Designing a minibinder against a Fusarium DJ-1/PfpI domain

The surface we are covering is a largely hydrophobic patch of strands and flanking helices, rimmed by more polar loops. It belongs to a DJ-1/PfpI domain-containing protein from the Fusarium oxysporum species complex.

Here is the target: MAFIHVGILVYDYQAIDVVGPVDLLHSANAGFLEVSKVFGPIDNDAISHAPNFIFHHVGITKDPIHLFTSAITLTPTTTVDECPELDIILLGGPNPVGFVLHPKYLDIIRRHINAGKLLFTTCTGSAVLASTGLLDGKNATINHAEYKWAKETYPAVN

And here is our 90-residue starting binder: GVYIFATKKTKDIFDSPSFKKAVKDLRDSGVDLREIENDGVRILEVEANKASRSARSAVYSLLADPDDGDDDPLVVAAAAWLLAAAALLS

Predicted complex (target, then binder):
Amino acid sequence: MAFIHVGILVYDYQAIDVVGPVDLLHSANAGFLEVSKVFGPIDNDAISHAPNFIFHHVGITKDPIHLFTSAITLTPTTTVDECPELDIILLGGPNPVGFVLHPKYLDIIRRHINAGKLLFTTCTGSAVLASTGLLDGKNATINHAEYKWAKETYPAVN
Amino acid sequence: GVYIFATKKTKDIFDSPSFKKAVKDLRDSGVDLREIENDGVRILEVEANKASRSARSAVYSLLADPDDGDDDPLVVAAAAWLLAAAALLS
Repeated sequence: MAFIHVGILVYDYQAIDVVGPVDLLHSANAGFLEVSKVFGPIDNDAISHAPNFIFHHVGITKDPIHLFTSAITLTPTTTVDECPELDIILLGGPNPVGFVLHPKYLDIIRRHINAGKLLFTTCTGSAVLASTGLLDGKNATINHAEYKWAKETYPAVN
Repeated sequence: GVYIFATKKTKDIFDSPSFKKAVKDLRDSGVDLREIENDGVRILEVEANKASRSARSAVYSLLADPDDGDDDPLVVAAAAWLLAAAALLS
């Protein structure tokens, strides 16, 4: 039984970009499906195929972060310095005004890409990733308008 | 848009039966998807410009499929993400 470590980098992202899809993924966990049997029969094949996600809300510190939307404040469950090695990094769309990707987030993304691991993005999260330059050269066939917009909107992070 | 970026060790996820089924199901429901590959990076972009079916129903159907294929949990995760994000954010 393998666990899949999913890291969400907590910055002021749009809440639905992350909370919705993450909650749905959590609902697909084997443990959640077992609990859900109280509401009616669950196909045992679905439970046997269900993943075992472990979600990490990764902050720079454990101080609460105000999300961009929905008046939600999220307390990170871990930090960049403390989190285990991740299988998947998820990037939501940040507040477009004044957003700058923290250098520690850039470093964990860099290490993740260099290890050949998966990244998931929603909304303008792909623009955050593009602005890092870490996929330049590999990025030649991505939509040029979206890539160009990203480079103009989110300054590069050292 | 919704993206999955697979590089180096994970790029073969796009070739797995469960992932291909998720892509096909989305295309059959009218969702525009583009697969991009260059220099060892494979990217799936979802342009959610059409209504899609319930996200919960789509993910459950993926898990309940009687396909005997021994899918890598990362493949299941990528397929579930694609279905969930496309349906919720379309």

The binder pairs its first strand with a target strand and lays its third and fourth helices across the patch. Every structure and binding effect here is computed, not measured. Each round makes replacements in the best binder so far, the baseline.

1. For this binder, A55->G with P66->V is predicted to help binding. Position 55 only grazes target L24 either way, but valine in the loop at 66 reaches target H49, where proline had no steady partner. That contact may explain the gain, though the replacements are not tested separately. We keep both.

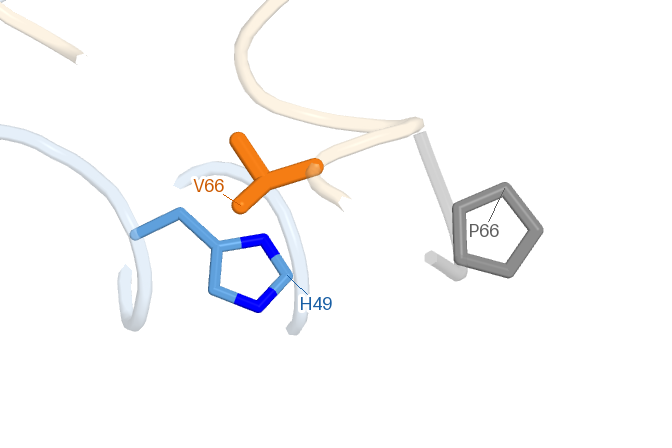
P66->V beside target H49, with the old binder overlaid on the new pose, the old side chain gray, the new orange and target residues blue. Here and below, any dashes link polar atoms that lie close in one sampled model; the discussion ignores those that don't recur across predictions.

2. With L63->M and V66->H, predicted affinity decreases. Histidine still meets target H49. In the third helix, however, methionine trades leucine's packing against target A28, A46 and A50, and a backbone hydrogen bond to H49, for contact with P51, probably a poor exchange. The baseline stands.

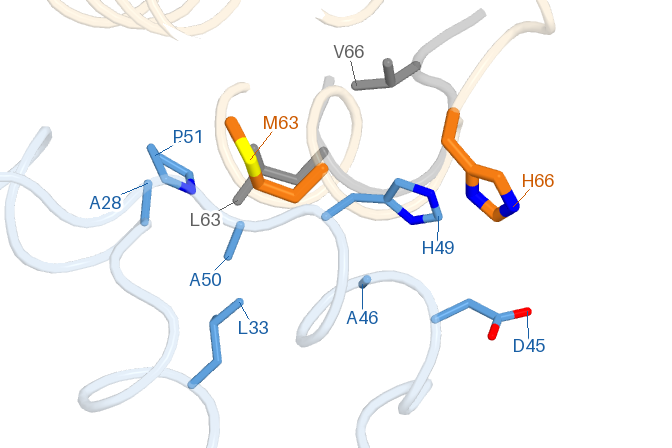
L63->M and V66->H near target A28, A46, H49, A50 and P51.

3. Relative to the baseline, T10->I, R34->N and R56->K seem to disfavor complex formation in the model. Binder loop residue T10 hydrogen-bonds to the backbone of target G116 and rests against K117 and L118. Isoleucine, which has no hydroxyl, loses all of this. That is the likeliest cost, since the other two positions had only glancing contacts. We discard the set.

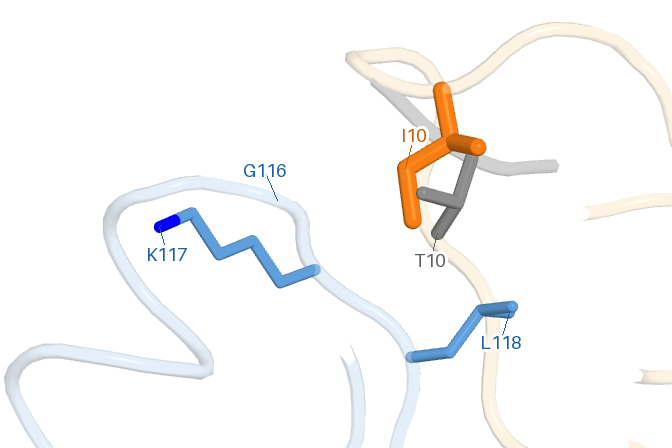
T10->I beside target G116, K117 and L118.

4. Bottom line on R34->A with V76->E: much poorer predicted binding. Binder R34 was brushing target H144, and V76 was brushing target H49 and P51. The variant cannot be placed reliably, so we can only suspect that a charge beside the fourth helix's hydrophobic face is costly. Neither replacement stays.

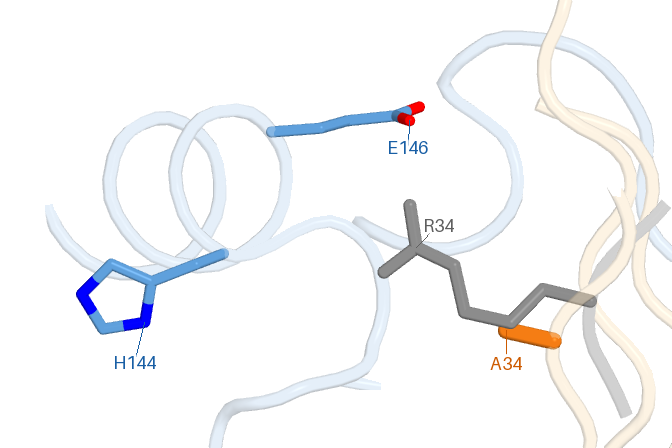
R34->A near target H144 and E146.

5. For this binder, W81->M is expected to help binding. From the fourth helix, tryptophan contacts target P21, L90, F120 and T122. Methionine retains L90 and F120 and reaches target L25 and I88 instead of the others. A flexible hydrophobic chain apparently fits this pocket better than a broad, rigid ring. This lone replacement earns the credit and joins the baseline.

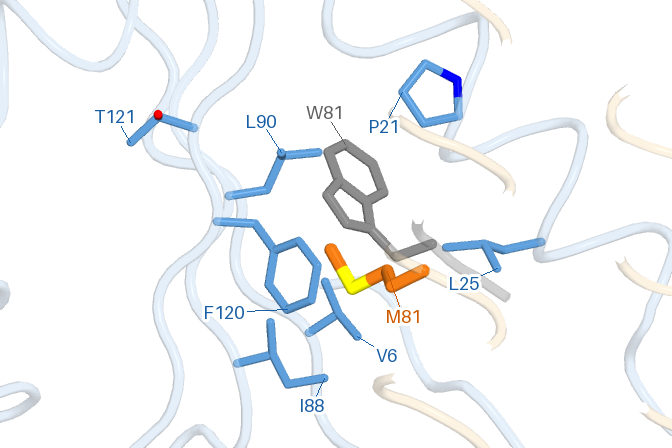
W81->M among target P21, L25, I88, L90 and F120.

6. With K8->P and A85->L, computed affinity increases. Alanine hardly reaches the target, whereas leucine, one helical turn from binder M81, settles against target P21, L90, F120 and T122. Proline gives up lysine's contacts with target N114 and G116, while binder T7 gains a hydrogen bond to the target K117 backbone. Filling hydrophobic space plausibly drives the gain, and both go forward.

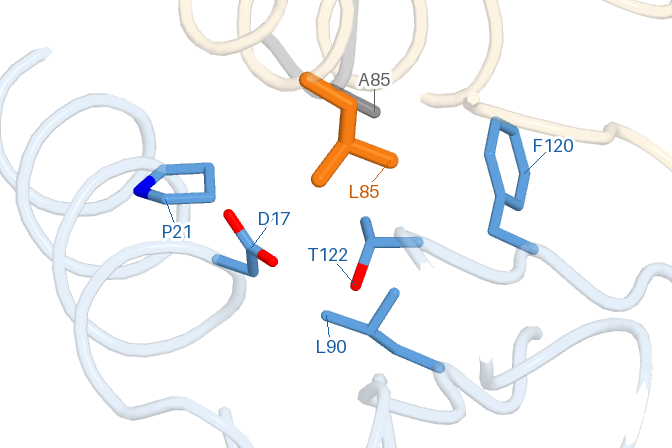
A85->L among target P21, L90, F120 and T122.

7. Relative to the baseline, G1->Y and I4->R seem to disfavor the modelled complex. The binder shifts: backbone bonds to target C123 and T121 pass from binder positions 1 and 3 to 2 and 4, and binder F5 loses its pairing with target L119. Arginine's new hydrogen bond to target S126 apparently cannot repay the slipped strand. We keep neither.

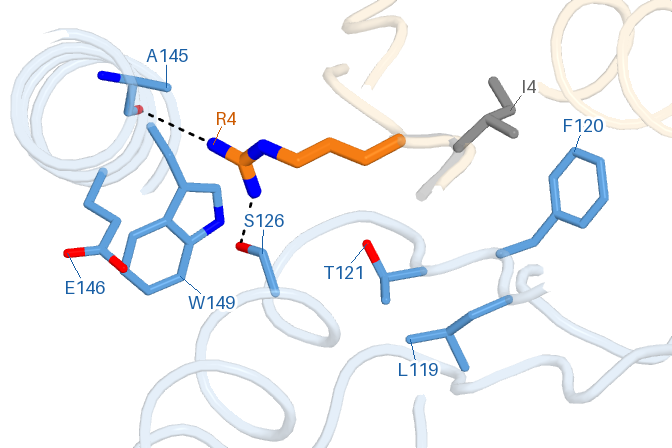
I4->R near target L119, F120, T121 and S126.

8. Bottom line on A77->Y: far poorer predicted binding. This fourth-helix alanine nestles against target I4, P51 and F53, and with tyrosine no trustworthy bound arrangement emerges. There is probably no room for the ring, so alanine stays.

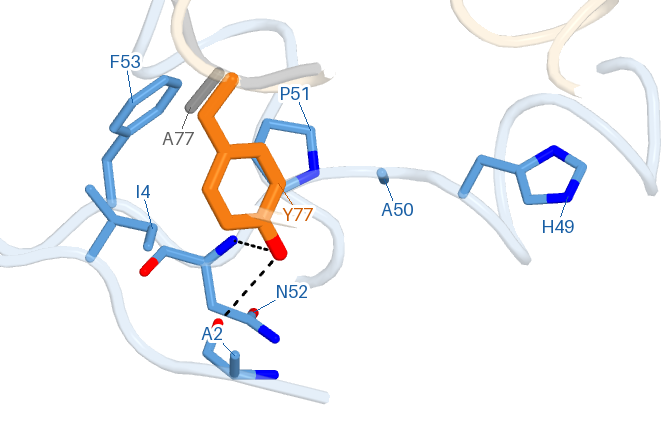
A77->Y near target I4, P51 and F53.

9. For this binder, combining I43->T, L63->T, L74->F and A77->R is predicted to hinder binding severely. The original residues all touch nonpolar target side chains, including I142, A46, L118 and F53 respectively, and the variant finds no convincing placement. Crowding at 77 would echo the previous round, but any of the four could contribute. All are dropped.

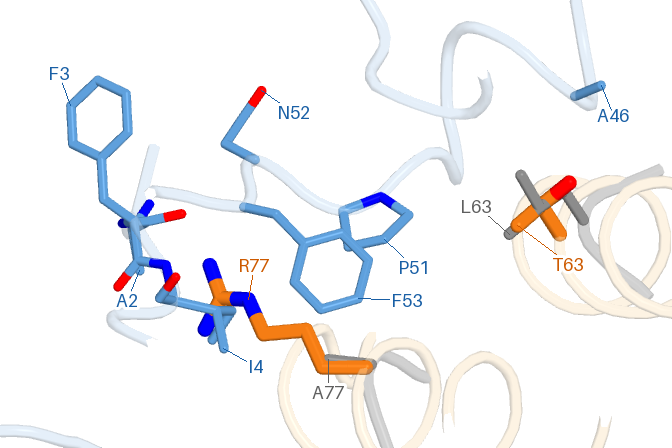
L63->T and A77->R, overlaid on the earlier design's pose, near target I4, A46, P51 and F53.

10. With N38->D, L63->Y and L88->F, modelled affinity increases. Aspartate on the second strand hydrogen-bonds to target T141 and H144, where asparagine made only light contacts nearby. Tyrosine preserves leucine's partners and adds target A28. Phenylalanine keeps target I16 and P21, exchanging D17 for G20 and L24. Both polar pairing and broader ring packing may help, and we adopt all three.

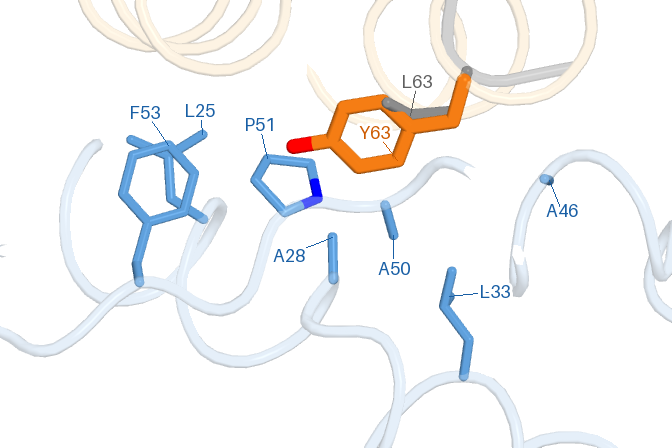
L63->Y among target A28, A46, A50 and P51.

11. Relative to the baseline, D39->Q, V41->S, L82->V and F88->I are predicted to disfavor complex formation. Glutamine gains contacts with target G137 and K138, and little changes at 41 or 82. The smaller isoleucine loses target L24, a possible cause, although the contacts do not settle it. The baseline is unchanged.

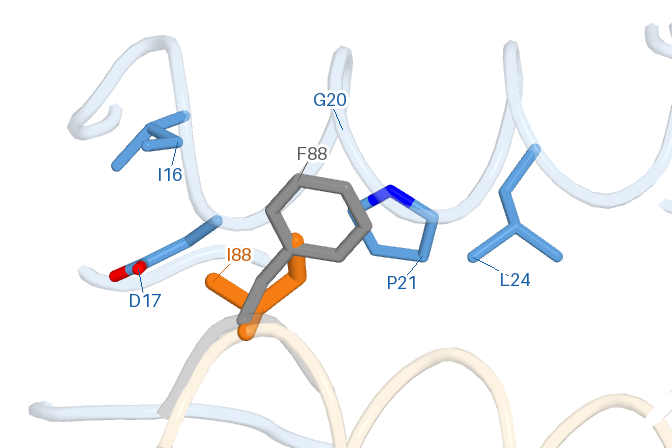
F88->I beside target I16, G20, P21 and L24.

12. Bottom line on Y3->G, L85->A and F88->L: much poorer computed binding. Glycine keeps the backbone pairing with target T121 but loses S126, and leucine at 88 still packs well. Alanine withdraws from target L90 and F120. Reopening that pocket, perhaps along with a floppier strand, could explain the drop. We keep none.

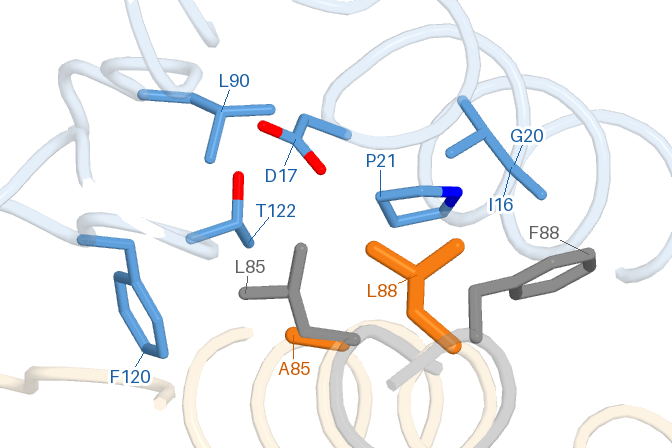
F88->L and L85->A near target I16, P21, L90, F120 and T122.

13. For this binder, V2->I is predicted to be roughly binding-neutral. Both side chains suit a strand and merely skim target T121 and T122, so the extra carbon seems to find little to do. Valine remains.

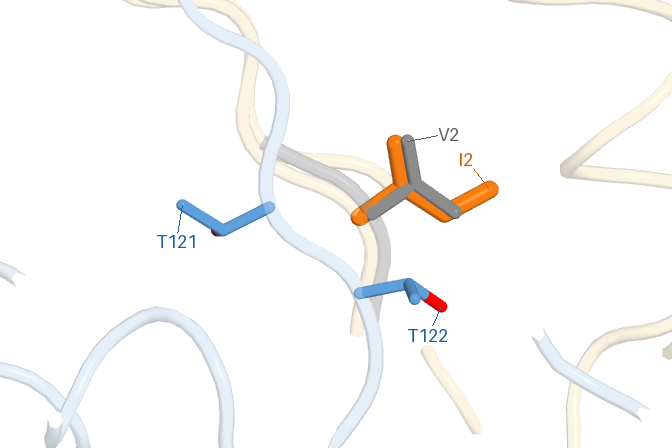
V2->I beside target T121 and T122.

14. With A6->W, R56->K, A84->G and F88->H, expected affinity is about maintained. Tryptophan, like alanine, scarcely meets target L118, and histidine keeps phenylalanine's partners. Lysine engages target L24 and hydrogen-bonds to S27, while glycine loses alanine's packing against target P21 and L25. Gains and losses may cancel, and the baseline stands.

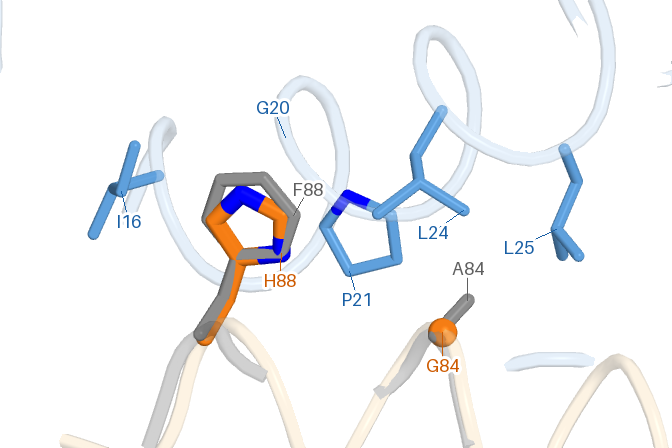
F88->H and A84->G near target I16, G20, P21, L24 and L25.

15. Relative to the baseline, Y3->D, F5->I, S52->V and V76->I seem to favor complex formation in the model. Positions 3 and 5 retain their backbone bonds to target T121 and L119 but shed S126 and L135. Position 52 has no steady contact, and 76 loosens against target P51. These changes do not explain the gain, which may be indirect: binder T7, R34 and I36 add contacts with target K117, H144 and T141, respectively. We keep all four.

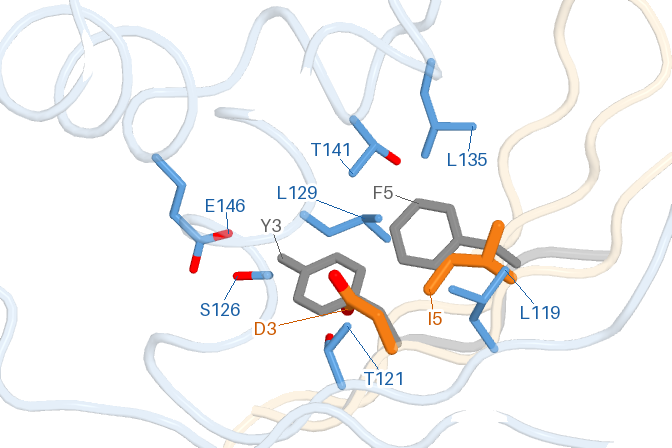
F5->I and Y3->D near target L119, T121, S126, L129 and L135.

The best design thus combines rounds 1, 5, 6, 10 and 15, and its predicted binding is far better than at the start.

Here is its sequence: GVDIIATPKTKDIFDSPSFKKAVKDLRDSGVDLREIEDDGVRILEVEANKAVRSGRSAVYSLYADVDDGDDDPLVIAAAAMLLALAAFLS

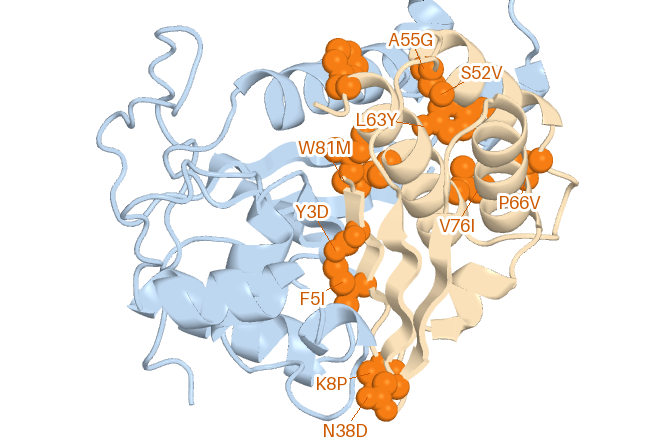
The final complex, with the target pale blue, the binder pale orange and side chains that differ from the start as orange spheres.

So what does this target want? The predictions favor a binder strand held in register, with the backbones of positions 1, 3 and 5 bonded to target C123, T121 and L119, followed by threonines at 7 and 10 against target G116 to L118. On the fourth helix they favor hydrophobic side chains of the right size: small alanine at 77 and flexible methionine at 81, both supported by single replacements. Grouped replacements suggest leucine at 85, rings at 63 and 88, and a hydrogen-bonding residue at 38 on the polar rim. They argue against bulk at 77 and, less certainly, against negative charge at 76, shrinking 85, losing the threonine at 10, or shifting the strand's register.